Substitutions in a minibinder against a bacterial nucleotidyltransferase domain

The surface this binder covers is one face of a helix, where leucine, valine and methionine lie among charged side chains, together with the loop that follows, a short strand and a second loop nearby. It belongs to a bacterial polymerase beta nucleotidyltransferase domain-containing protein. The binder is a 69-residue minibinder that meets it mainly through its second and third helices. All structures here are computed, so every effect on binding is a prediction and none is a measurement.

Target sequence: MAIEERIRRQIMEIMRKNPEVLRVTLFGSRARGDESARSDIDLAVKAPALSQRKWLELVMSLEQMDTLLPIDVVRWEEAPTDLKSKITQEGKVLYERS

Starting binder: SRERLERIAEEQIDRLLAEALGGSAESFRRLYRDFRKEFDRRNPDSEEADLLIRFLREAYRRRFRALMQ

Co-folded model of the target and the binder:
């Protein structure tokens, strides 16, 4: 299991409170399936309308989730092209605004 | 001891905060994230490592919130 259900639920709760977030994609080892138990949780967040202050508040909420694992959050809009390609190829969408 | 680990964590987070460019929350966040990746890589799973991680997370959270105020 790439991410524990309890962590997935916390992500969903945070996104419900942040309607400007359009998509959250899991990437890195947990998306590829080659993670260890201690591997980071790597998240790409697409939120083009979110102010920088609200962005940092969102990141803080994600980092405060009930887990000892490091949470690595990348803003999709600021990600380099190579990283965007990698996320597109290997990523698993956890949340998408309908 | 628990108090010693808490003190170690507090001191480490204060060092990261002092290194943050312009004291910015984003620079501090990146330093913390890089530190945690290296720390987790170097330290095997143990009760002591887990406890230190809990203290590191709490110390980081408090300073991050302070920067955001």
């Amino acid at each position: 299991m790439a991410i524990e259900e309890r962590i997935r639920r916390q992500i969903m709760e945070i996104m419900r409170k942040n309607p400007e977030v359009l998509r959250v994609t899991l990437f890195g080892s947990r998306a590829r399936g080659d993670e260890s138990a201690r591997s980071d949780i790597d998240l790409a967040v697409k939120a083009p309308a979110l102010s920088q202050r609200k962005w940092l508040e969102l990141v803080m909420s994600l980092e405060q989730m009930d887990t000892l694992l490091p949470i690595d959050v990348v803003r999709w809009e600021e990600a380099p092209t190579d990283l965007k390609s990698k996320i597109t190829q290997e990523g698993k969408v956890l949340y998408e605004r309908s | 001891s628990r108090e010693r680990l808490e003190r170690i964590a507090e001191e480490q987070i204060d060092r990261l905060l002092a290194e943050a460019l312009g004291g910015s929350a984003e620079s501090f966040r990146r330093l913390y994230r890089d530190f945690r990746k290296e720390f987790d890589r170097r330290n095997p799973d143990s009760e002591e490592a887990d406890l230190l991680i809990r203290f590191l997370r709490e110390a980081y959270r408090r300073r991050f919130r302070a920067l955001m105020q």

Each mutant is made from the parent, meaning the best design so far, and replaces it only if predicted to bind better. Substitutions are always in the binder.

The first mutant is D40->E/I53->L. Binder D40, in helix 2, only grazes target P70, while I53, in helix 3, rests against target L68. If you make these substitutions, predicted binding goes down. L53 finds no steady contact, and E40 comes close to the target's own D40. Binder R36 also loses its hydrogen bond to the backbone of target L68. Charge repulsion and poorer packing are both plausible causes, and this pair cannot separate them.

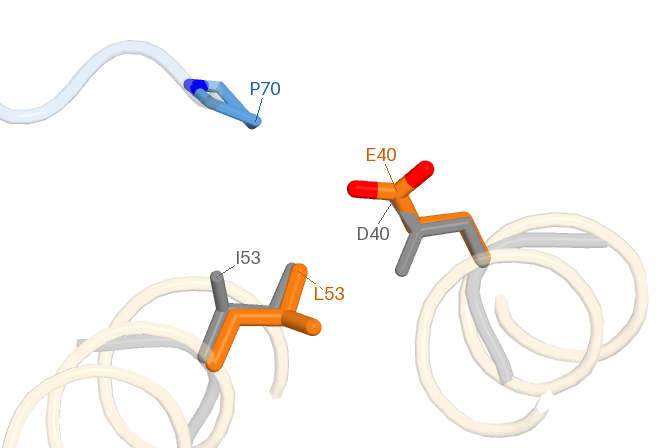
D40->E/I53->L near target P70, with the old binder laid onto the new pose, old side chains in gray, new ones in orange and the target in blue. Dashes in these pictures mark polar contacts in a single prediction; some don't hold up in repeat predictions, and the text doesn't count them.

Next is F64->L/M68->L, at the end of helix 3. F64 lies on target L56 and M60, and M68 touches target R53 and L56 while its backbone hydrogen-bonds to R53. Taken as a pair, these substitutions are expected to bind the target far less tightly than the parent. The mutant has no reliable modelled pose. Leucine keeps both sites hydrophobic, so I suspect this patch needs the breadth of a ring, the reach of methionine, or both.

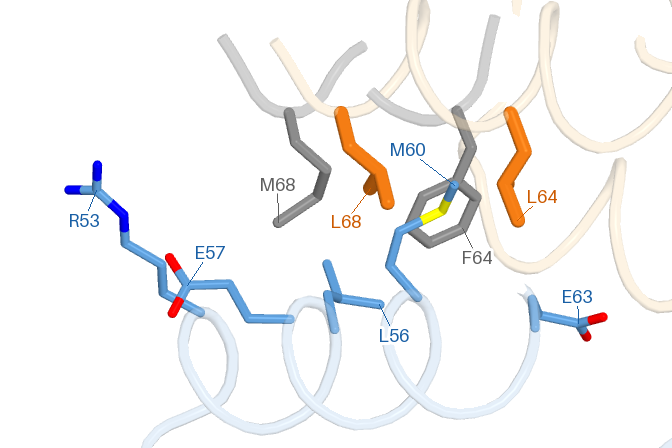
F64->L/M68->L beside target R53, L56, E57, M60 and E63.

R36->I changes the helix 2 arginine that hydrogen-bonds to the backbone of target L68. With R36->I, the binder is predicted to hold the target much less firmly. I36 makes no lasting contact, and several others lapse, including binder D50 against target L68. A short, branched hydrocarbon cannot donate a hydrogen bond, so the likely cost is a lost tie to the target loop.

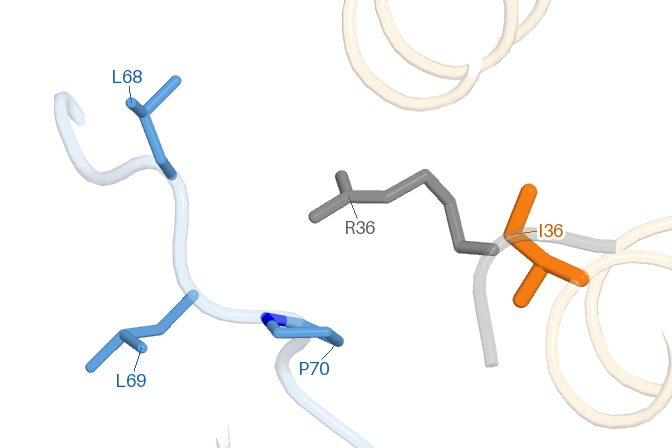
R36->I beside target L68, L69 and P70.

F64->Y/M68->W puts larger aromatics at the two positions covering target R53, L56 and M60. The double substitution sharply reduces computed affinity. Y64 now touches target M60 and E63, W68 lies across L56, E57 and M60, and the whole binder shifts, with its R29 coming off target V59. The added bulk may be pushing the binder out of a better fit, even though both rings find partners.

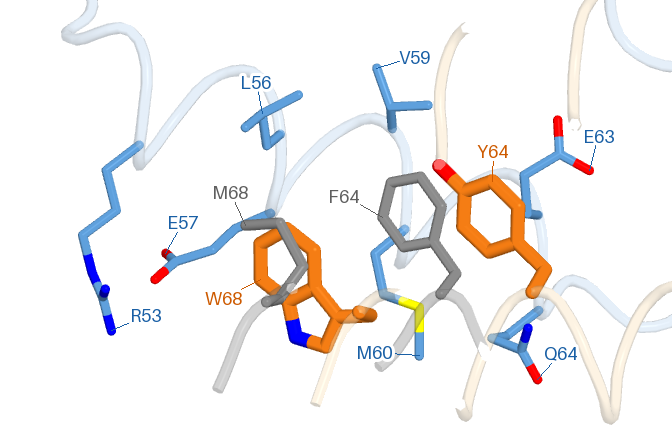
F64->Y/M68->W along the target helix, including R53, L56, M60 and E63.

Now consider R29->L/D50->N. R29, in helix 2, touches target V59, forms a salt bridge with E63 and hydrogen-bonds to the backbone of V73. Binder D50, in helix 3, sits against target L68. Against the parent, this mutant wins on predicted affinity, and both substitutions are carried forward. L29 settles on target L56 and V59, while N50 keeps the L68 contact. Target E63 gains a hydrogen bond from binder Y32 and a salt bridge from R36, though it loses its bond to Y60. Leucine probably suits the hydrophobic spot while others take over E63, but removing the charge at position 50 could also contribute.

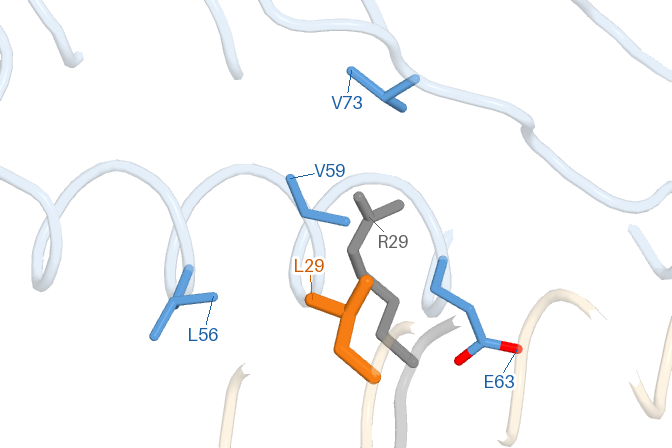
R29->L among target L56, V59, E63 and V73.

In this new parent, Y32->H/D40->E alters the helix 2 tyrosine bonded to target E63 and the aspartate resting on target P70. If you make this pair, modelled binding drops. E40 keeps P70 and gains a salt bridge to target R38, but H32 hardly reaches target E63, which also loses its salt bridges to binder R36 and R57. The weakened network around E63 may outweigh the new ion pair, although E40 has now appeared in two losing mutants and could share the blame.

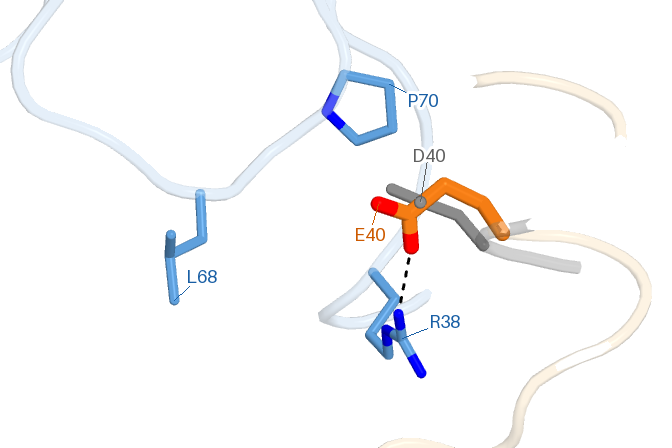
D40->E beside target R38, L68 and P70.

P44->I/Y60->I replaces a loop proline that just brushes target R38 and a helix 3 tyrosine lying against target M60 and E63. Taken together, the changes are predicted to leave binding far weaker than the parent's. No dependable pose emerges, so contacts cannot explain the result. Losing proline might loosen the binder's loop, or the beta-branched isoleucine might fit poorly at position 60.

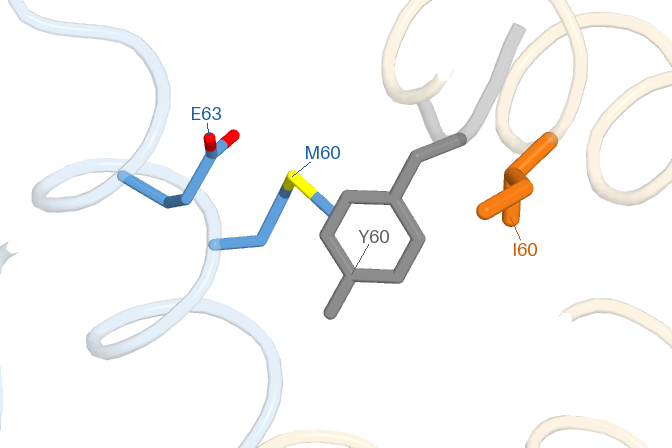
Y60->I near target M60 and E63, with the mutant laid onto the parent's pose.

K37->I/F64->P changes a helix 2 lysine paired with target D72 and the phenylalanine on target L56 and M60. With these substitutions, the binder is expected to grip the target much less firmly. Again it cannot be placed with confidence. Proline removes the ring and tends to break helices, while isoleucine cannot form a salt bridge, so either could be enough.

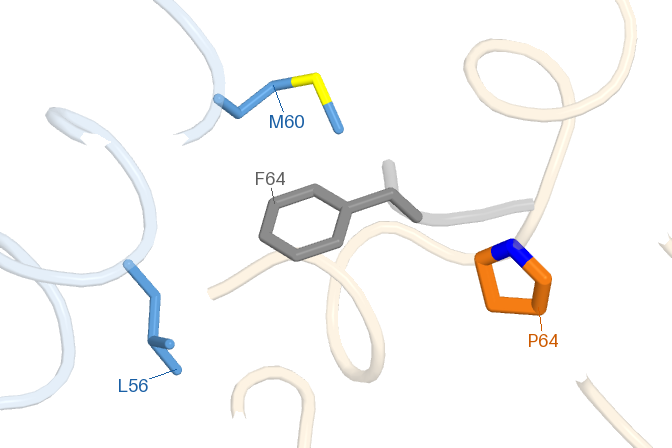
F64->P near target L56 and M60, with the mutant laid onto the parent's pose.

K37->H changes only that lysine, the partner of target D72. The substitution greatly reduces predicted affinity. H37 makes just a glancing contact with target D40, binder Y32 lets go of target E63, and binder E26 leaves target L56. Histidine is shorter and mostly uncharged at neutral pH, which suggests that this acidic patch wants a positive charge on a long side chain.

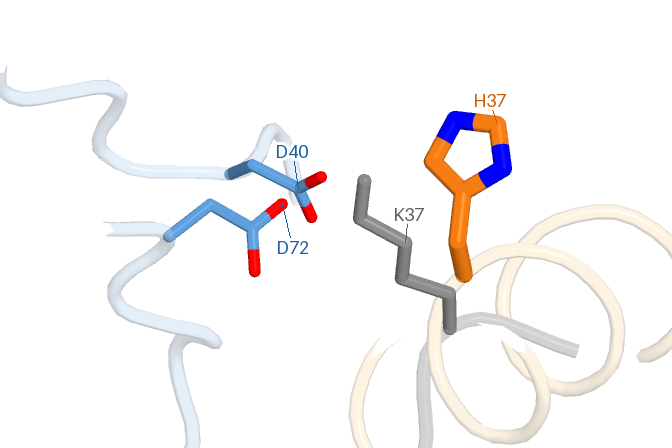
K37->H beside target D40 and D72.

Y60->Q returns to the tyrosine lying on target M60 and E63. Against the parent, this mutant comes out ahead on computed affinity, so Q60 stays. Glutamine keeps the M60 contact and hydrogen-bonds to E63, which gives up polar links to binder Y32, R36 and R57. Meanwhile, R57 gains a hydrogen bond to the backbone of target Q64, and binder F64 reaches target E57. A slim, flexible side chain with a polar tip may let helix 3 seat better. Isoleucine, tried here earlier, has no such tip.

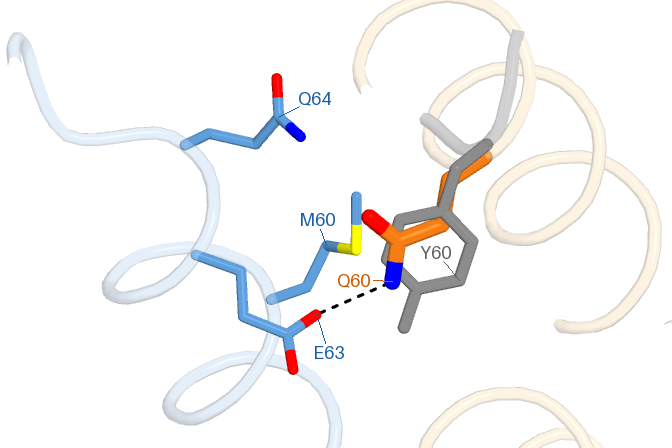
Y60->Q beside target M60, E63 and Q64.

R57->S shortens a helix 3 arginine that hydrogen-bonds to the target backbone at E63, Q64, M65 and T67 and leans on Q64 and L68. Taken alone, R57->S is predicted to bind far less tightly than the parent. The mutant has no convincing docked arrangement. Backbone carbonyls are typically exposed where a helix ends, as the target's does here, and arginine can engage several at once. Serine is presumably too short to do that job.

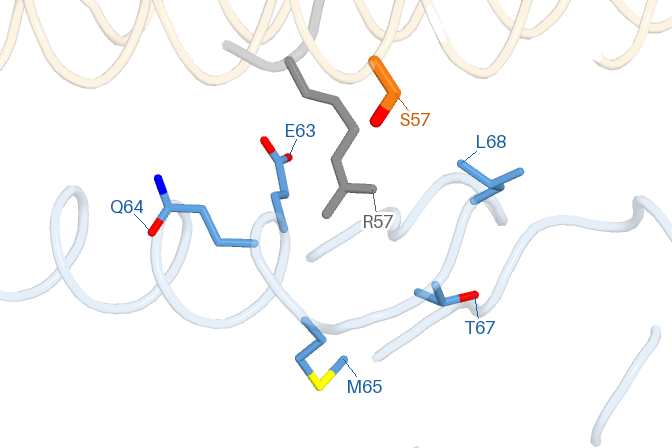
R57->S facing target E63, Q64, M65, T67 and L68.

M68->L changes the methionine that now spans target R53, L56 and E57. With M68->L, the modelled binder holds the target less firmly. L68 keeps the backbone hydrogen bond to target R53 and the contact with E57, but no longer packs against R53 or L56. Methionine's longer, unbranched chain seems to cover this surface better. The loss is milder than for F64->L/M68->L, hinting that F64 mattered there, though the parents differ.

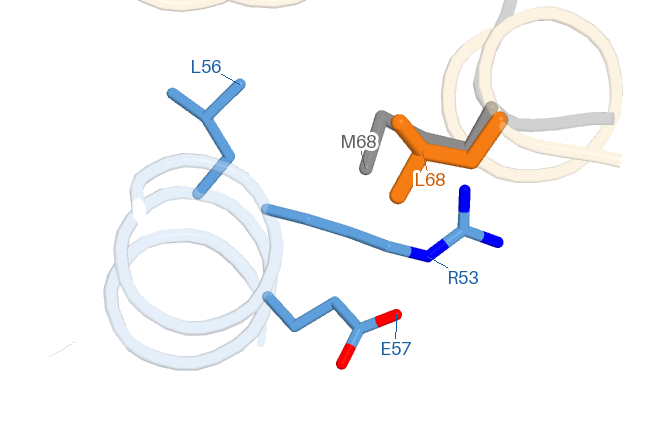
M68->L beside target R53, L56 and E57.

L29->R/M68->E puts charges in place of the leucine on target L56 and V59 and the methionine on target R53, L56 and E57. The pair severely reduces expected affinity. There is no trustworthy pose to inspect. Both substitutions take hydrophobic cover from target L56, and E68 might also repel target E57. Since the starting binder docks with R29, I would not blame arginine alone.

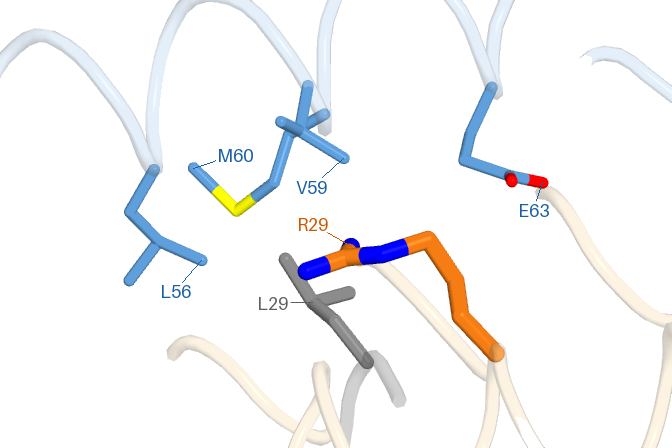
L29->R among target L56, V59, M60 and E63.

L29->M/R57->Y alters the same leucine on target L56 and V59, along with the arginine bonded to the backbone at the end of the target helix. Against the parent, this mutant loses heavily on predicted affinity. Its placement on the target is uncertain. Tyrosine cannot reproduce arginine's spread of hydrogen bonds, which would fit the serine result, but methionine's own effect is unknown.

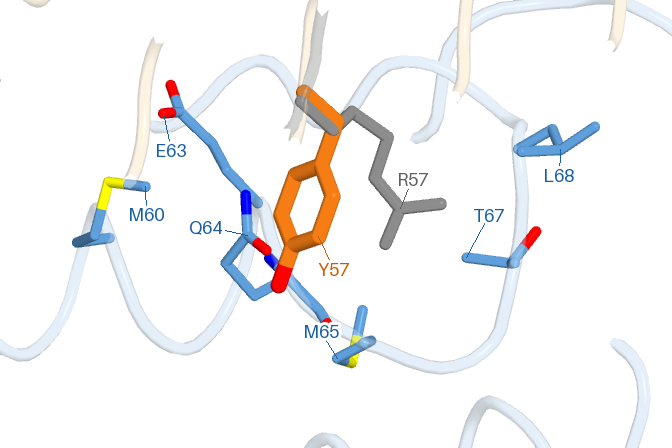
R57->Y near target E63, Q64, M65, T67 and L68, with the mutant laid onto the parent's pose.

L29->F/K37->A enlarges the residue on target L56 and V59 and trims the lysine that pairs with target D72. If you make both changes, computed binding falls a long way. F29 touches target V59 and E63 but leaves L56, and A37 has no stable partner. Binder Y32 and R36 regain their polar links to target E63 without rescuing the design. Given K37->H, the missing salt bridge is a likely cause, though the ring may also fit poorly.

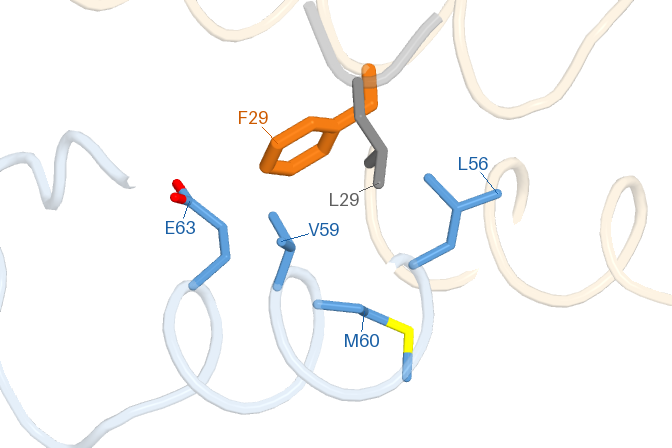
L29->F among target L56, V59, M60 and E63.

D40->T/D45->A removes two acidic side chains around the end of helix 2. Binder D40 only skims target R38, L68 and P70, while D45, in the loop, rests on R38. If you make this pair, predicted binding goes up, and the mutant becomes the parent. T40 nestles against target R38 and P70, and its backbone hydrogen-bonds to R38, while A45 makes little contact. Binder K37 gains a salt bridge to target D40, and binder Q60 a hydrogen bond to target Q64. Less negative charge near the target's aspartates may allow a closer fit, consistent with both losing mutants that carried E40, but neither substitution is tested alone.

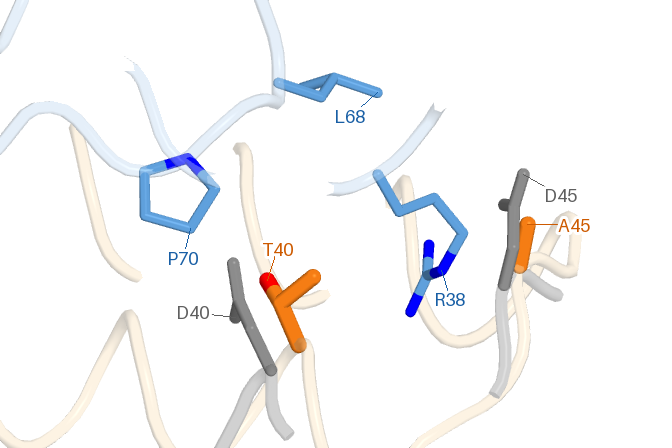
D40->T/D45->A beside target R38, L68 and P70.

E26->K reverses the charge of a helix 2 residue that hydrogen-bonds to target Q52, touches L56 and sits near the like-charged E78. Taken alone, E26->K is expected to bind about as tightly as the parent, so it is not kept. K26 retains the L56 contact, while the Q52 bond and the close pairing of negative charges both disappear. Those effects may cancel, or charge may simply matter little here.

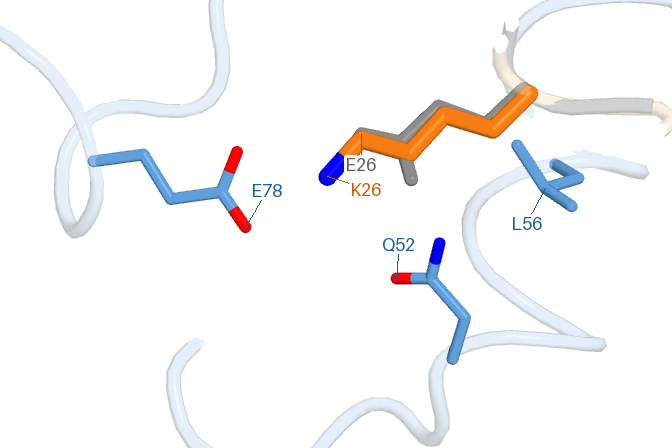
E26->K beside target Q52, L56 and E78.

The best design overall is R29->L/D40->T/D45->A/D50->N/Y60->Q. It is predicted to bind far better than the starting binder, and its interface is modelled with confidence.

Final binder: SRERLERIAEEQIDRLLAEALGGSAESFLRLYRDFRKEFTRRNPASEEANLLIRFLREAQRRRFRALMQ

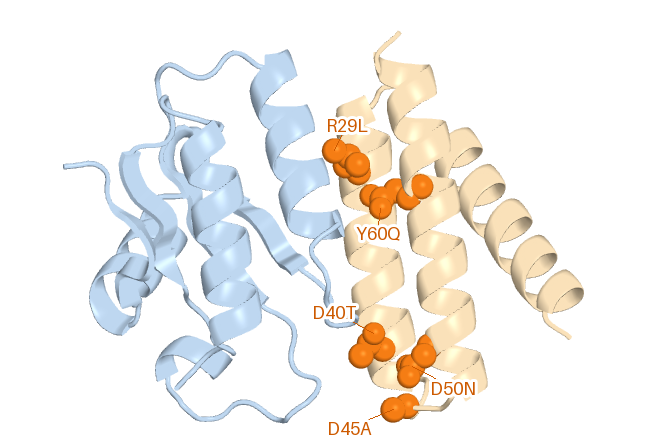
The final complex, with the target in pale blue, the binder in pale orange and the side chains that differ from the start as orange spheres.

For this target, the predictions favor well-fitted hydrophobic cover over L56, V59 and M60, supplied by binder L29, F64 and M68. They also favor long, positively charged side chains at three binder positions: R57 for the backbone where the target helix ends, R36 for the backbone of target L68, and K37 for target D40 and D72. Single substitutions at each of these three carry a large predicted cost. Glutamine is preferred to tyrosine at binder position 60, where it can touch target M60 and bond to E63 and Q64. Neutral residues at binder positions 40, 45 and 50 are favored too, though that evidence comes only from paired changes.

The same predictions argue against shortening or neutralizing those three basic residues, and against leucine at binder position 68. With less certainty about the individual culprit, they also disfavor glutamate at binder position 40, charges at 29 and 68, proline at 64, and extra bulk at 64 and 68 together.